Scientist: What is the target, and where is its site?

Colleague: It is a DUF4274 domain-containing protein from Bacillales. The site is a mostly helical surface mixing hydrophobic and charged side chains.

Scientist: The target sequence is: MDDILYDESEQKRCKKIKRLDSSVLLHAVVNGYNWDDGPEAMIVAFENPACATITLFDLYERMDADYWLEMDEEEIAESEERKRWRMLAMQLKEKLADE

The starting nanobody, numbered sequentially like the target, is: QVQLVESGGGLVQAGGSLRLSCAASGSTRPSSLYGWYRQAPGKQRDFLAVITSAGSADYADSVKGRFTISRDNAKNTAYLQMNSLKVEDTAVYYCAALASDDDTRFYWGQGTQVTVSS

Backbone model:
């Protein structure tokens, strides 16, 4: 039961972030994120069209995207969580480079 | 490799203005984005402003209307114009950049002190 409720709680958090239509609220979510909670909520924030450039720039720094981009393929392959952090870092780098 | 050097900090009375500069060196083209942060003693670092390569800017609510970020791509330099300064703006100000070289990376300057006296 607790494992199901924990998984439901993560899904609820991601649903709340997906519904946000305020760049100010999205920035607050990124600024206050607990990085031990894994990449899912930050992926949803990145994908939200209301997410402003200032938030994407700050997300890049706060998640330490360079660290994930520089990690070798063998280390990334050790877990699904690492693969998802790397994927987010790559997408963020591409989006910011187009700015 | 890119190096960022901030300048223009100093002591100013409340209500006054300062202009900070962030000179980027070691790159053969302008950085994609510049940002400004600040950190007061014992406080968390605050994100203040960002400017894109095309010149679009965005600001934190705490400085909107008082601070203006700009860039001069020919000089590979970003600026932060700070008007209507308050004692609460006292901090070390840091420039940050996402460089447009072959290995796009995030870079920090060493910081410049801004002190606003009442």
């Amino acid at each position: 039961m607790d494992d199901i409720l924990y998984d439901e709680s993560e899904q609820k958090r991601c649903k709340k972030i997906k519904r946000l239509d305020s760049s100010v609220l999205l920035h607050a979510v990124v600024n206050g994120y607990n990085w031990d909670d894994g990449p899912e909520a930050m992926i949803v924030a990145f994908e939200n069209p209301a997410c402003a450039t200032i938030t994407l720039f700050d997300l890049y720094e706060r998640m330490d995207a360079d660290y994930w981009l520089e990690m070798d393929e063998e280390e990334i392959a050790e877990s699904e969580e690492r693969k998802r952090w790397r994927m987010l870092a790559m997408q963020l780098k591409e989006k910011l480079a187009d700015e | 490799q890119v190096q960022l050097v901030e300048s223009g900090g100093g002591l100013v009375q409340a209500g006054g203005s300062l202009r900070l500069s962030c000179a980027a060196s070691g790159s053969t083209r302008p950085s994609s984005l510049y940002g400004w942060y600040r950190q007061a003693p014992g406080k968390q670092r605050d994100f203040l402003a960002v400017i894109t390569s095309a010149g679009s800017a965005d600001y934190a609510d705490s400085v909107k209307g008082r601070f203006t970020i700009s860039r001069d791509n020919a000089k590979n330099t970003a600026y932060l114009q700070m008007n209507s300064l308050k004692v609460e703006d006292t901090a070390v100000y840091y420039c940050a950049a996402l460089a447009s070289d072959d290995d796009t990376r995030f870079y920090w300057g060493q910081g410049t002190q801004v002190t606003v006296s009442s």

How do they meet?

Colleague: Binder Leu33, Tyr37, Phe47, Val50 and Phe106 gather around target Phe57, while binder Arg105 pairs with target Glu70. All structures and outcomes here are computed, not measured. Each trial mutates the best nanobody so far, the template.

Scientist: What about serine in place of Gly35 and arginine in place of Ser53?

Colleague: That ranks far worse, with no reliable placement. In CDR1, Gly35 grazes target Phe57; in CDR2, Ser53 hydrogen-bonds to target Glu99. Either larger side chain might crowd the fit.

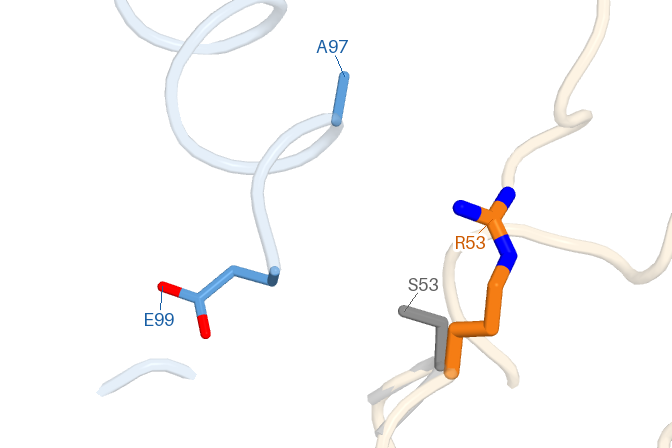
Arginine replacing Ser53, overlaid on the template's pose near target Ala97 and Glu99, with old side chains gray, new orange and target blue. Here and below, any dashes link polar atoms that lie close in one sampled model; the text follows the consensus of the predictions, so the two can differ.

Scientist: And leucine in place of Arg29, isoleucine in place of Ser100 and leucine in place of Phe106?

Colleague: A predicted gain, and the new template. In CDR3, Ile100 reaches target Leu96 and Ala97, where serine had no lasting contact, plausibly burying hydrophobic surface. Leu106 keeps target Phe57 and Glu61 but loses Tyr60, and position 29 stays uninvolved. No single mutation can take the credit.

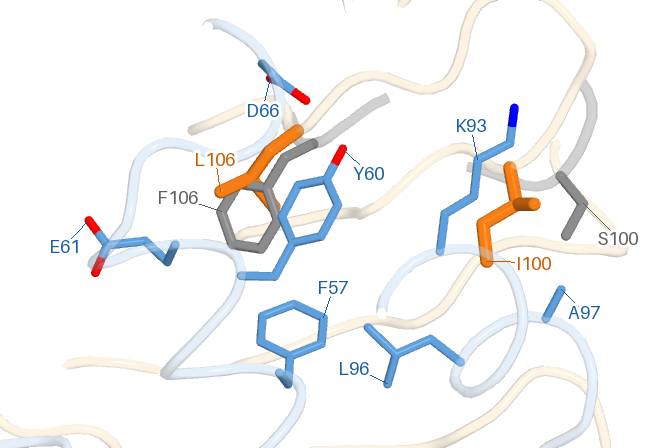
Leucine replacing Phe106 and isoleucine replacing Ser100, with target Phe57, Tyr60, Leu96 and Ala97.

Scientist: Phenylalanine in place of Leu33, with glycine in place of Asp101?

Colleague: They rank level, so the template stays. Phe33 adds target Glu99 to leucine's contacts with Phe57 and Leu96, but binder Thr52 and Leu98 each lose a contact. Gly101 keeps the hydrogen bond to target Lys93, which needs only its backbone.

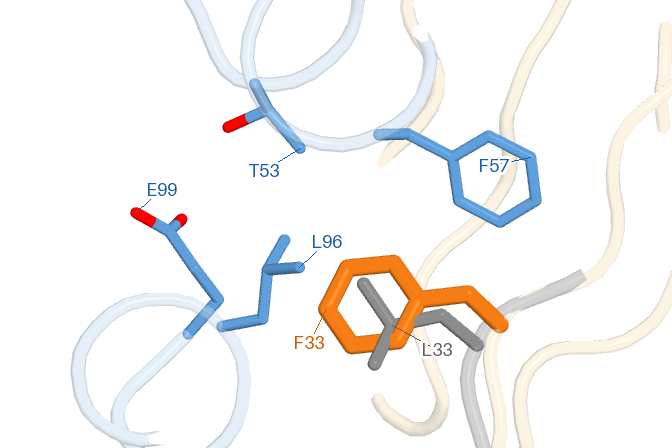
Phenylalanine replacing Leu33, beside target Phe57, Leu96 and Glu99.

Scientist: Suppose phenylalanine in place of Leu33 comes with isoleucine in place of Ser31?

Colleague: That underperforms badly in silico. Phe33 makes the same contacts, binder Leu98 again loses target Leu96, and neither residue at CDR1 position 31 engages the target. The contacts don't explain so large a drop.

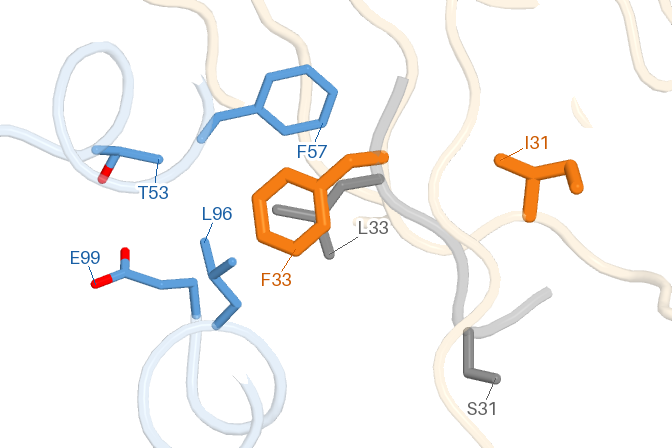
Phenylalanine replacing Leu33 and isoleucine replacing Ser31, with target Phe57 and Leu96.

Scientist: What of glutamate in place of Ile100 and lysine in place of Arg105?

Colleague: A large predicted loss, leaving the binding geometry uncertain. Glutamate would put charge against target Leu96 and Ala97, and the shorter lysine may not reproduce arginine's salt bridge to target Glu70. Either could be responsible.

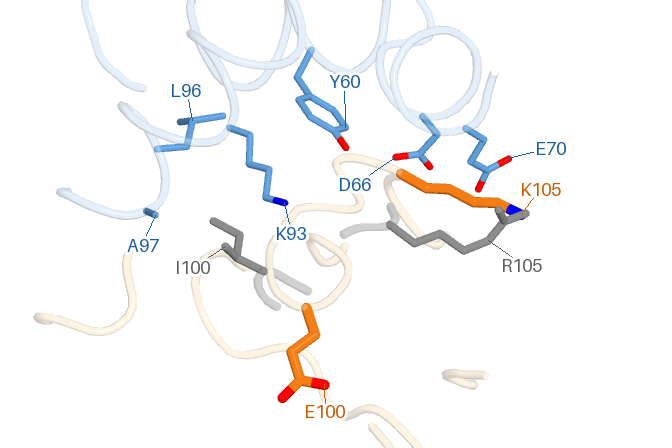
Glutamate replacing Ile100 and lysine replacing Arg105, overlaid on the template's pose near target Glu70, Leu96 and Ala97.

Scientist: Tyrosine in place of Leu33, aspartate in place of Tyr34 and glutamate in place of Asp101?

Colleague: The set comes out behind in the prediction. Tyr33 adds target Thr53 and a hydrogen bond to the backbone of Leu96. However, position 34 loses its faint touch on target Phe57, and position 101 its bond to Lys93, which may outweigh those additions.

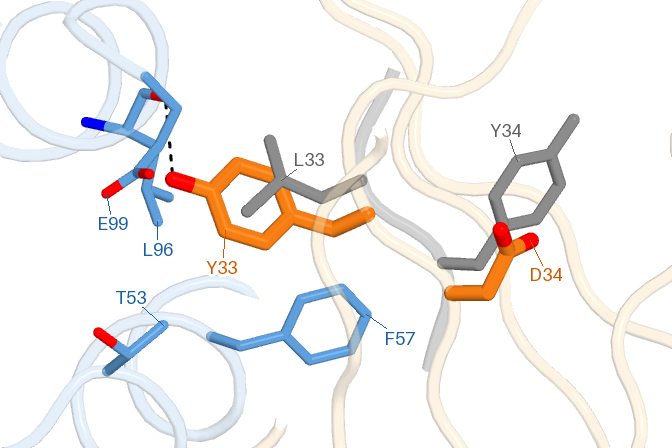
Tyrosine replacing Leu33 and aspartate replacing Tyr34, with target Thr53, Phe57 and Leu96.

Scientist: How about serine in place of Tyr34, leucine in place of Ile100 and isoleucine in place of Asp101?

Colleague: That is computed to be unfavorable. Leu100 only brushes target Leu96 and Ala97, suggesting that shape matters as well as hydrophobicity. Positions 34 and 101 again lose their contacts, so the cause may be shared.

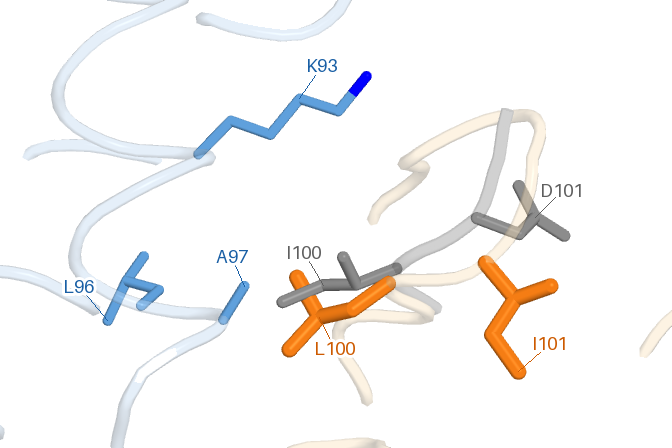
Leucine replacing Ile100 and isoleucine replacing Asp101, near target Lys93, Leu96 and Ala97.

Scientist: Isoleucine in place of Leu33, valine in place of Leu98 and tyrosine in place of Arg105?

Colleague: They fall far behind in the prediction, without a dependable pose. In CDR3, Leu98 spans target Phe57, Tyr60 and Leu96, perhaps too far for valine. Isoleucine branches differently beside that patch, and tyrosine lacks the charge to pair with target Glu70.

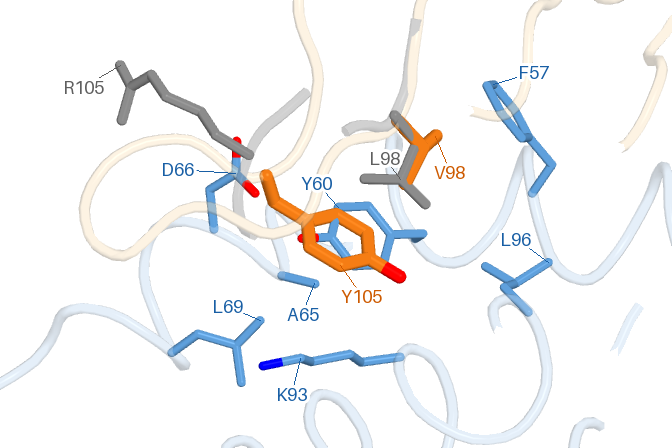
Tyrosine replacing Arg105 and valine replacing Leu98, overlaid on the template's pose near target Phe57, Tyr60 and Asp66.

Scientist: And glycine in place of Ser53, valine in place of Leu98 and glycine in place of Asp102?

Colleague: This ranks far worse too, and the complex is unresolved. Ser53 and Asp102 only skim target Glu99 and Lys93, respectively. Valine recurs, casting suspicion on shortening Leu98, though the glycines could also loosen their loops.

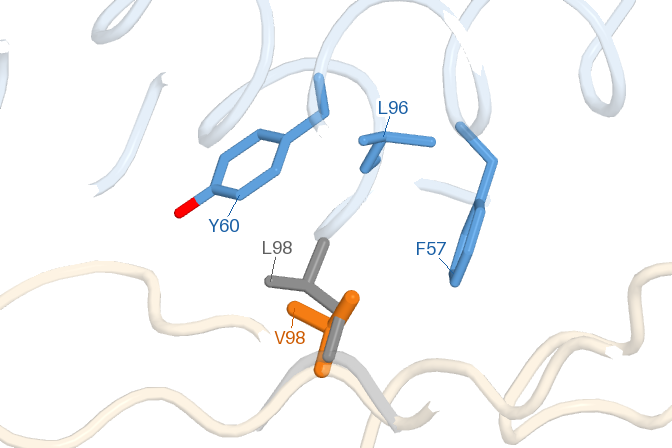
Valine replacing Leu98, overlaid on the template's pose near target Phe57, Tyr60 and Leu96.

Scientist: Glutamine in place of Thr52, phenylalanine in place of Tyr59 and phenylalanine in place of Leu98?

Colleague: The prediction is essentially unchanged, and the template stays. Phe98 gains target Lys93 and Ala97 but gives up Phe57, while binder Ile100 loses Leu96 and Ala97, so the ring seems to take over its neighbor's role. In CDR2, Gln52 still bonds to target Glu99, and position 59 remains marginal.

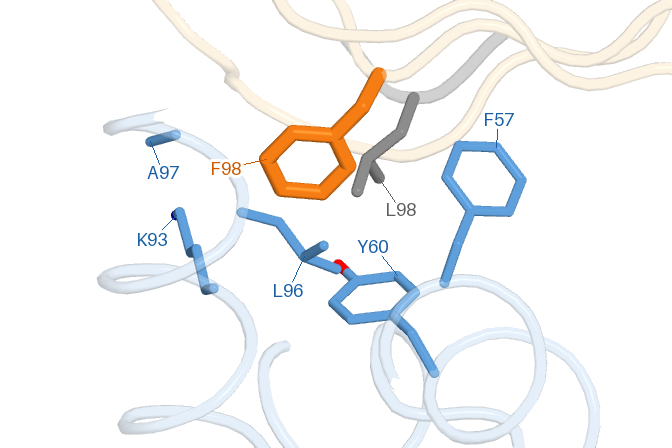
Phenylalanine replacing Leu98, among target Phe57, Tyr60, Lys93, Leu96 and Ala97.

Scientist: What does lysine in place of Ser32 do, with glycine in place of Ala54?

Colleague: The pair outperforms in silico and is carried forward. Position 32, in CDR1, has no persistent contact before or after, and position 54, in CDR2, still just grazes target Glu99. Positive charge might suit this acidic target, but the contacts offer no explanation.

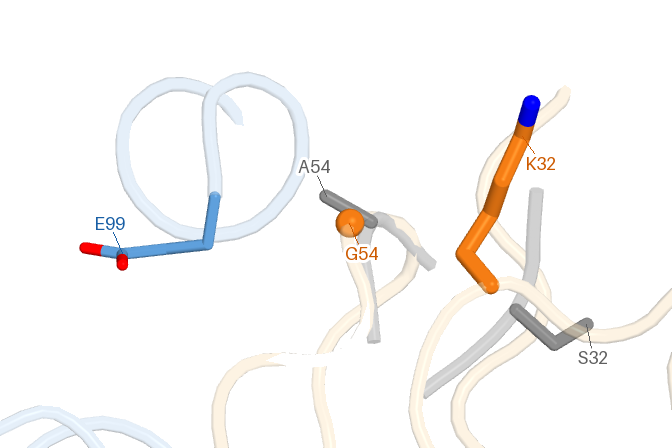
Lysine replacing Ser32 and glycine replacing Ala54, with target Glu99.

Scientist: Threonine in place of Leu33 and arginine in place of Leu106?

Colleague: They are computed to be strongly unfavorable, with no trustworthy placement. Both leucines lie against target Phe57, so polar or charged replacements probably strip its hydrophobic cover, even with target Glu61 nearby to attract arginine.

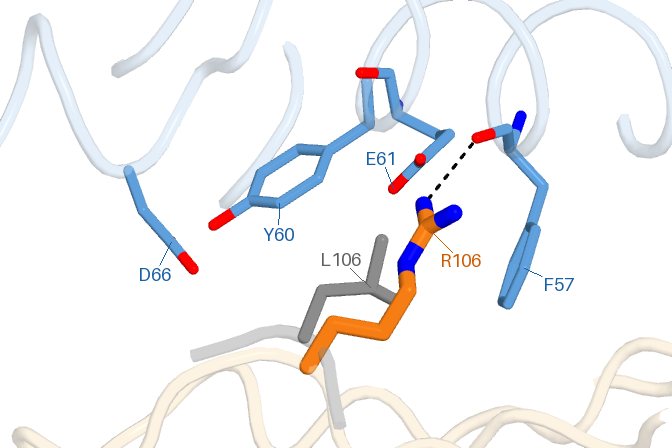
Arginine replacing Leu106, near target Phe57, Tyr60, Glu61 and Asp66.

Scientist: Phenylalanine in place of Leu33, asparagine in place of Thr52 and glycine in place of Asp101?

Colleague: These come out ahead in the prediction and become the template. Phe33 extends to target Glu99, Asn52 keeps the hydrogen bond to that residue's backbone, and Gly101 bonds to target Lys93. Phe33 with Gly101 was neutral earlier, so Asn52 or the intervening mutations may make the difference.

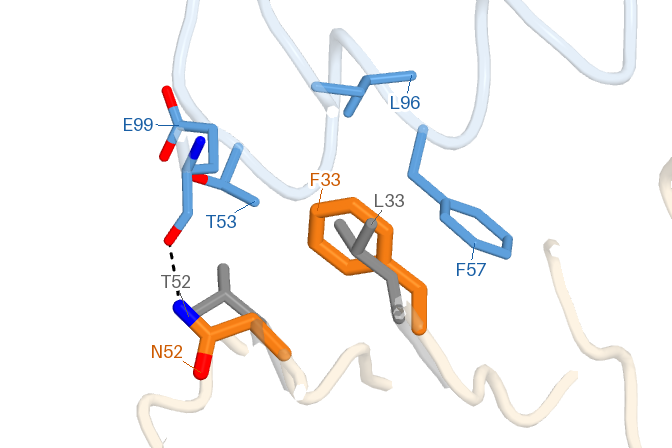
Phenylalanine replacing Leu33 and asparagine replacing Thr52, with target Phe57, Leu96 and Glu99.

Scientist: Next, isoleucine in place of Val50, glycine in place of Ala96 and threonine in place of Ile100?

Colleague: A steep predicted loss, with the pose in doubt. In CDR2, Val50 nestles against target Thr53, Ile54 and Phe57, where extra bulk may not fit. Glycine removes a methyl group beside that Phe57, and threonine brings a hydroxyl to target Leu96 and Ala97.

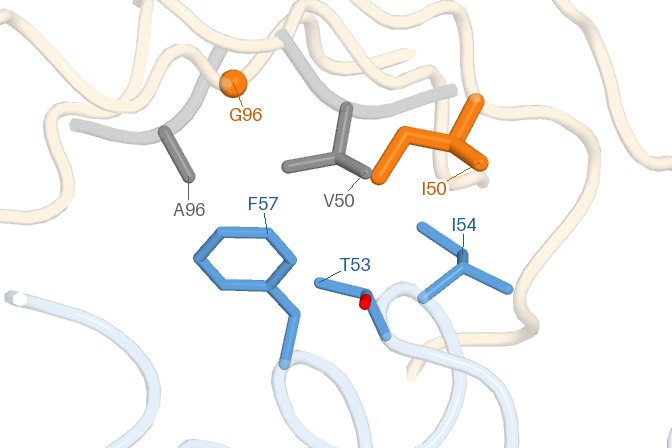
Isoleucine replacing Val50 and glycine replacing Ala96, overlaid on the template's pose near target Thr53, Ile54 and Phe57.

Scientist: Isoleucine in place of Ser31, with methionine in place of Leu106?

Colleague: That ranks better and is kept. Met106 retains leucine's contacts with target Phe57, Tyr60, Glu61 and Asp66, perhaps fitting more flexibly. Ile31 still makes no lasting contact, and given its part in an earlier loss, its effect may depend on context.

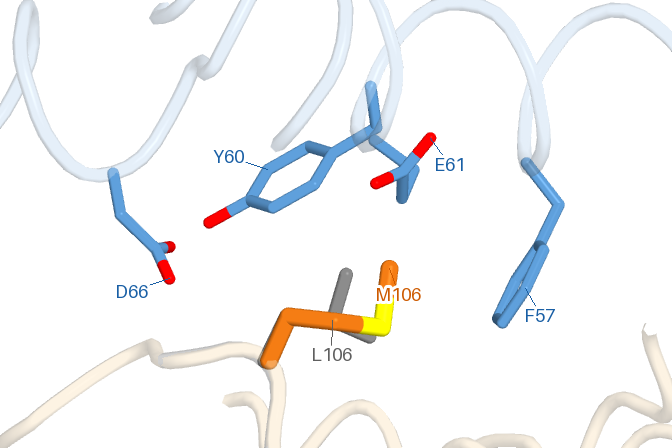
Methionine replacing Leu106, among target Phe57, Tyr60, Glu61 and Asp66.

Scientist: And isoleucine in place of Thr28, serine in place of Asn52 and proline in place of Thr104?

Colleague: They underperform heavily in silico. The shorter Ser52 loses the bond to target Glu99. Pro104 keeps target Lys93 but loses Tyr60, and may constrain CDR3. Position 28 stays out of contact.

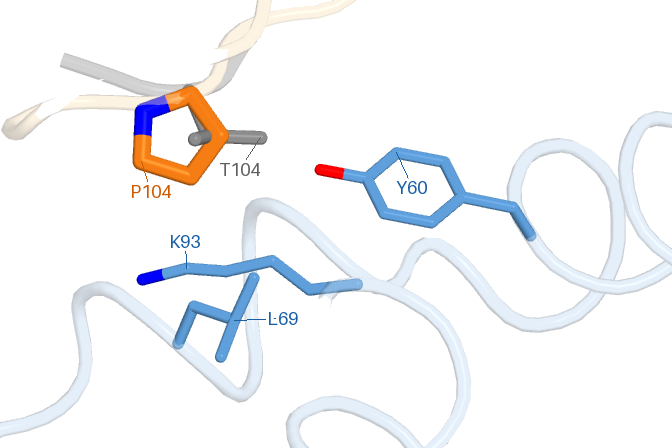
Proline replacing Thr104, near target Tyr60, Leu69 and Lys93.

Scientist: Which design is best overall?

Colleague: The template carrying Leu29, Ile31, Lys32, Phe33, Asn52, Gly54, Ile100, Gly101 and Met106. It ranks far better than the start, with a confidently predicted interface: QVQLVESGGGLVQAGGSLRLSCAASGSTLPIKFYGWYRQAPGKQRDFLAVINSGGSADYADSVKGRFTISRDNAKNTAYLQMNSLKVEDTAVYYCAALAIGDDTRMYWGQGTQVTVSS

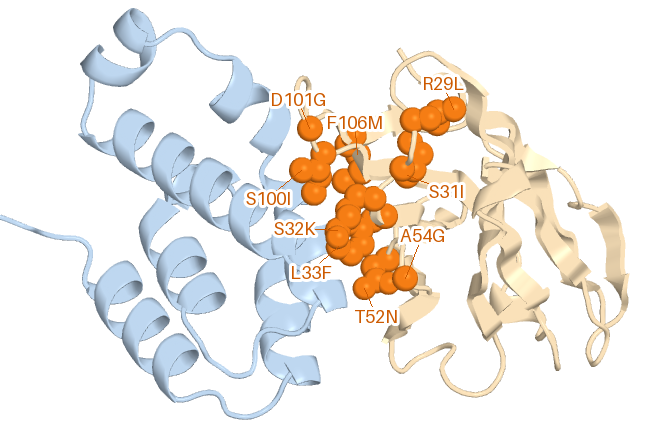
The final complex, target pale blue and binder pale orange, with side chains that differ from the start as orange spheres.

Scientist: So what does this target want from a binder?

Colleague: The predictions favor hydrophobic cover around target Phe57, from binder Phe33, Val50, Leu98 and Met106 together with framework Tyr37 and Phe47, and isoleucine at 100 against target Leu96 and Ala97. At the rim, they favor binder Asn52 bonding to target Glu99, Thr104 against target Tyr60, and Arg105 pairing with target Glu70. Since the mutations come in groups, the warnings are inferences: avoid small polar or charged residues at binder positions 33, 100 and 106, shortening Leu98, enlarging Val50 and replacing Arg105.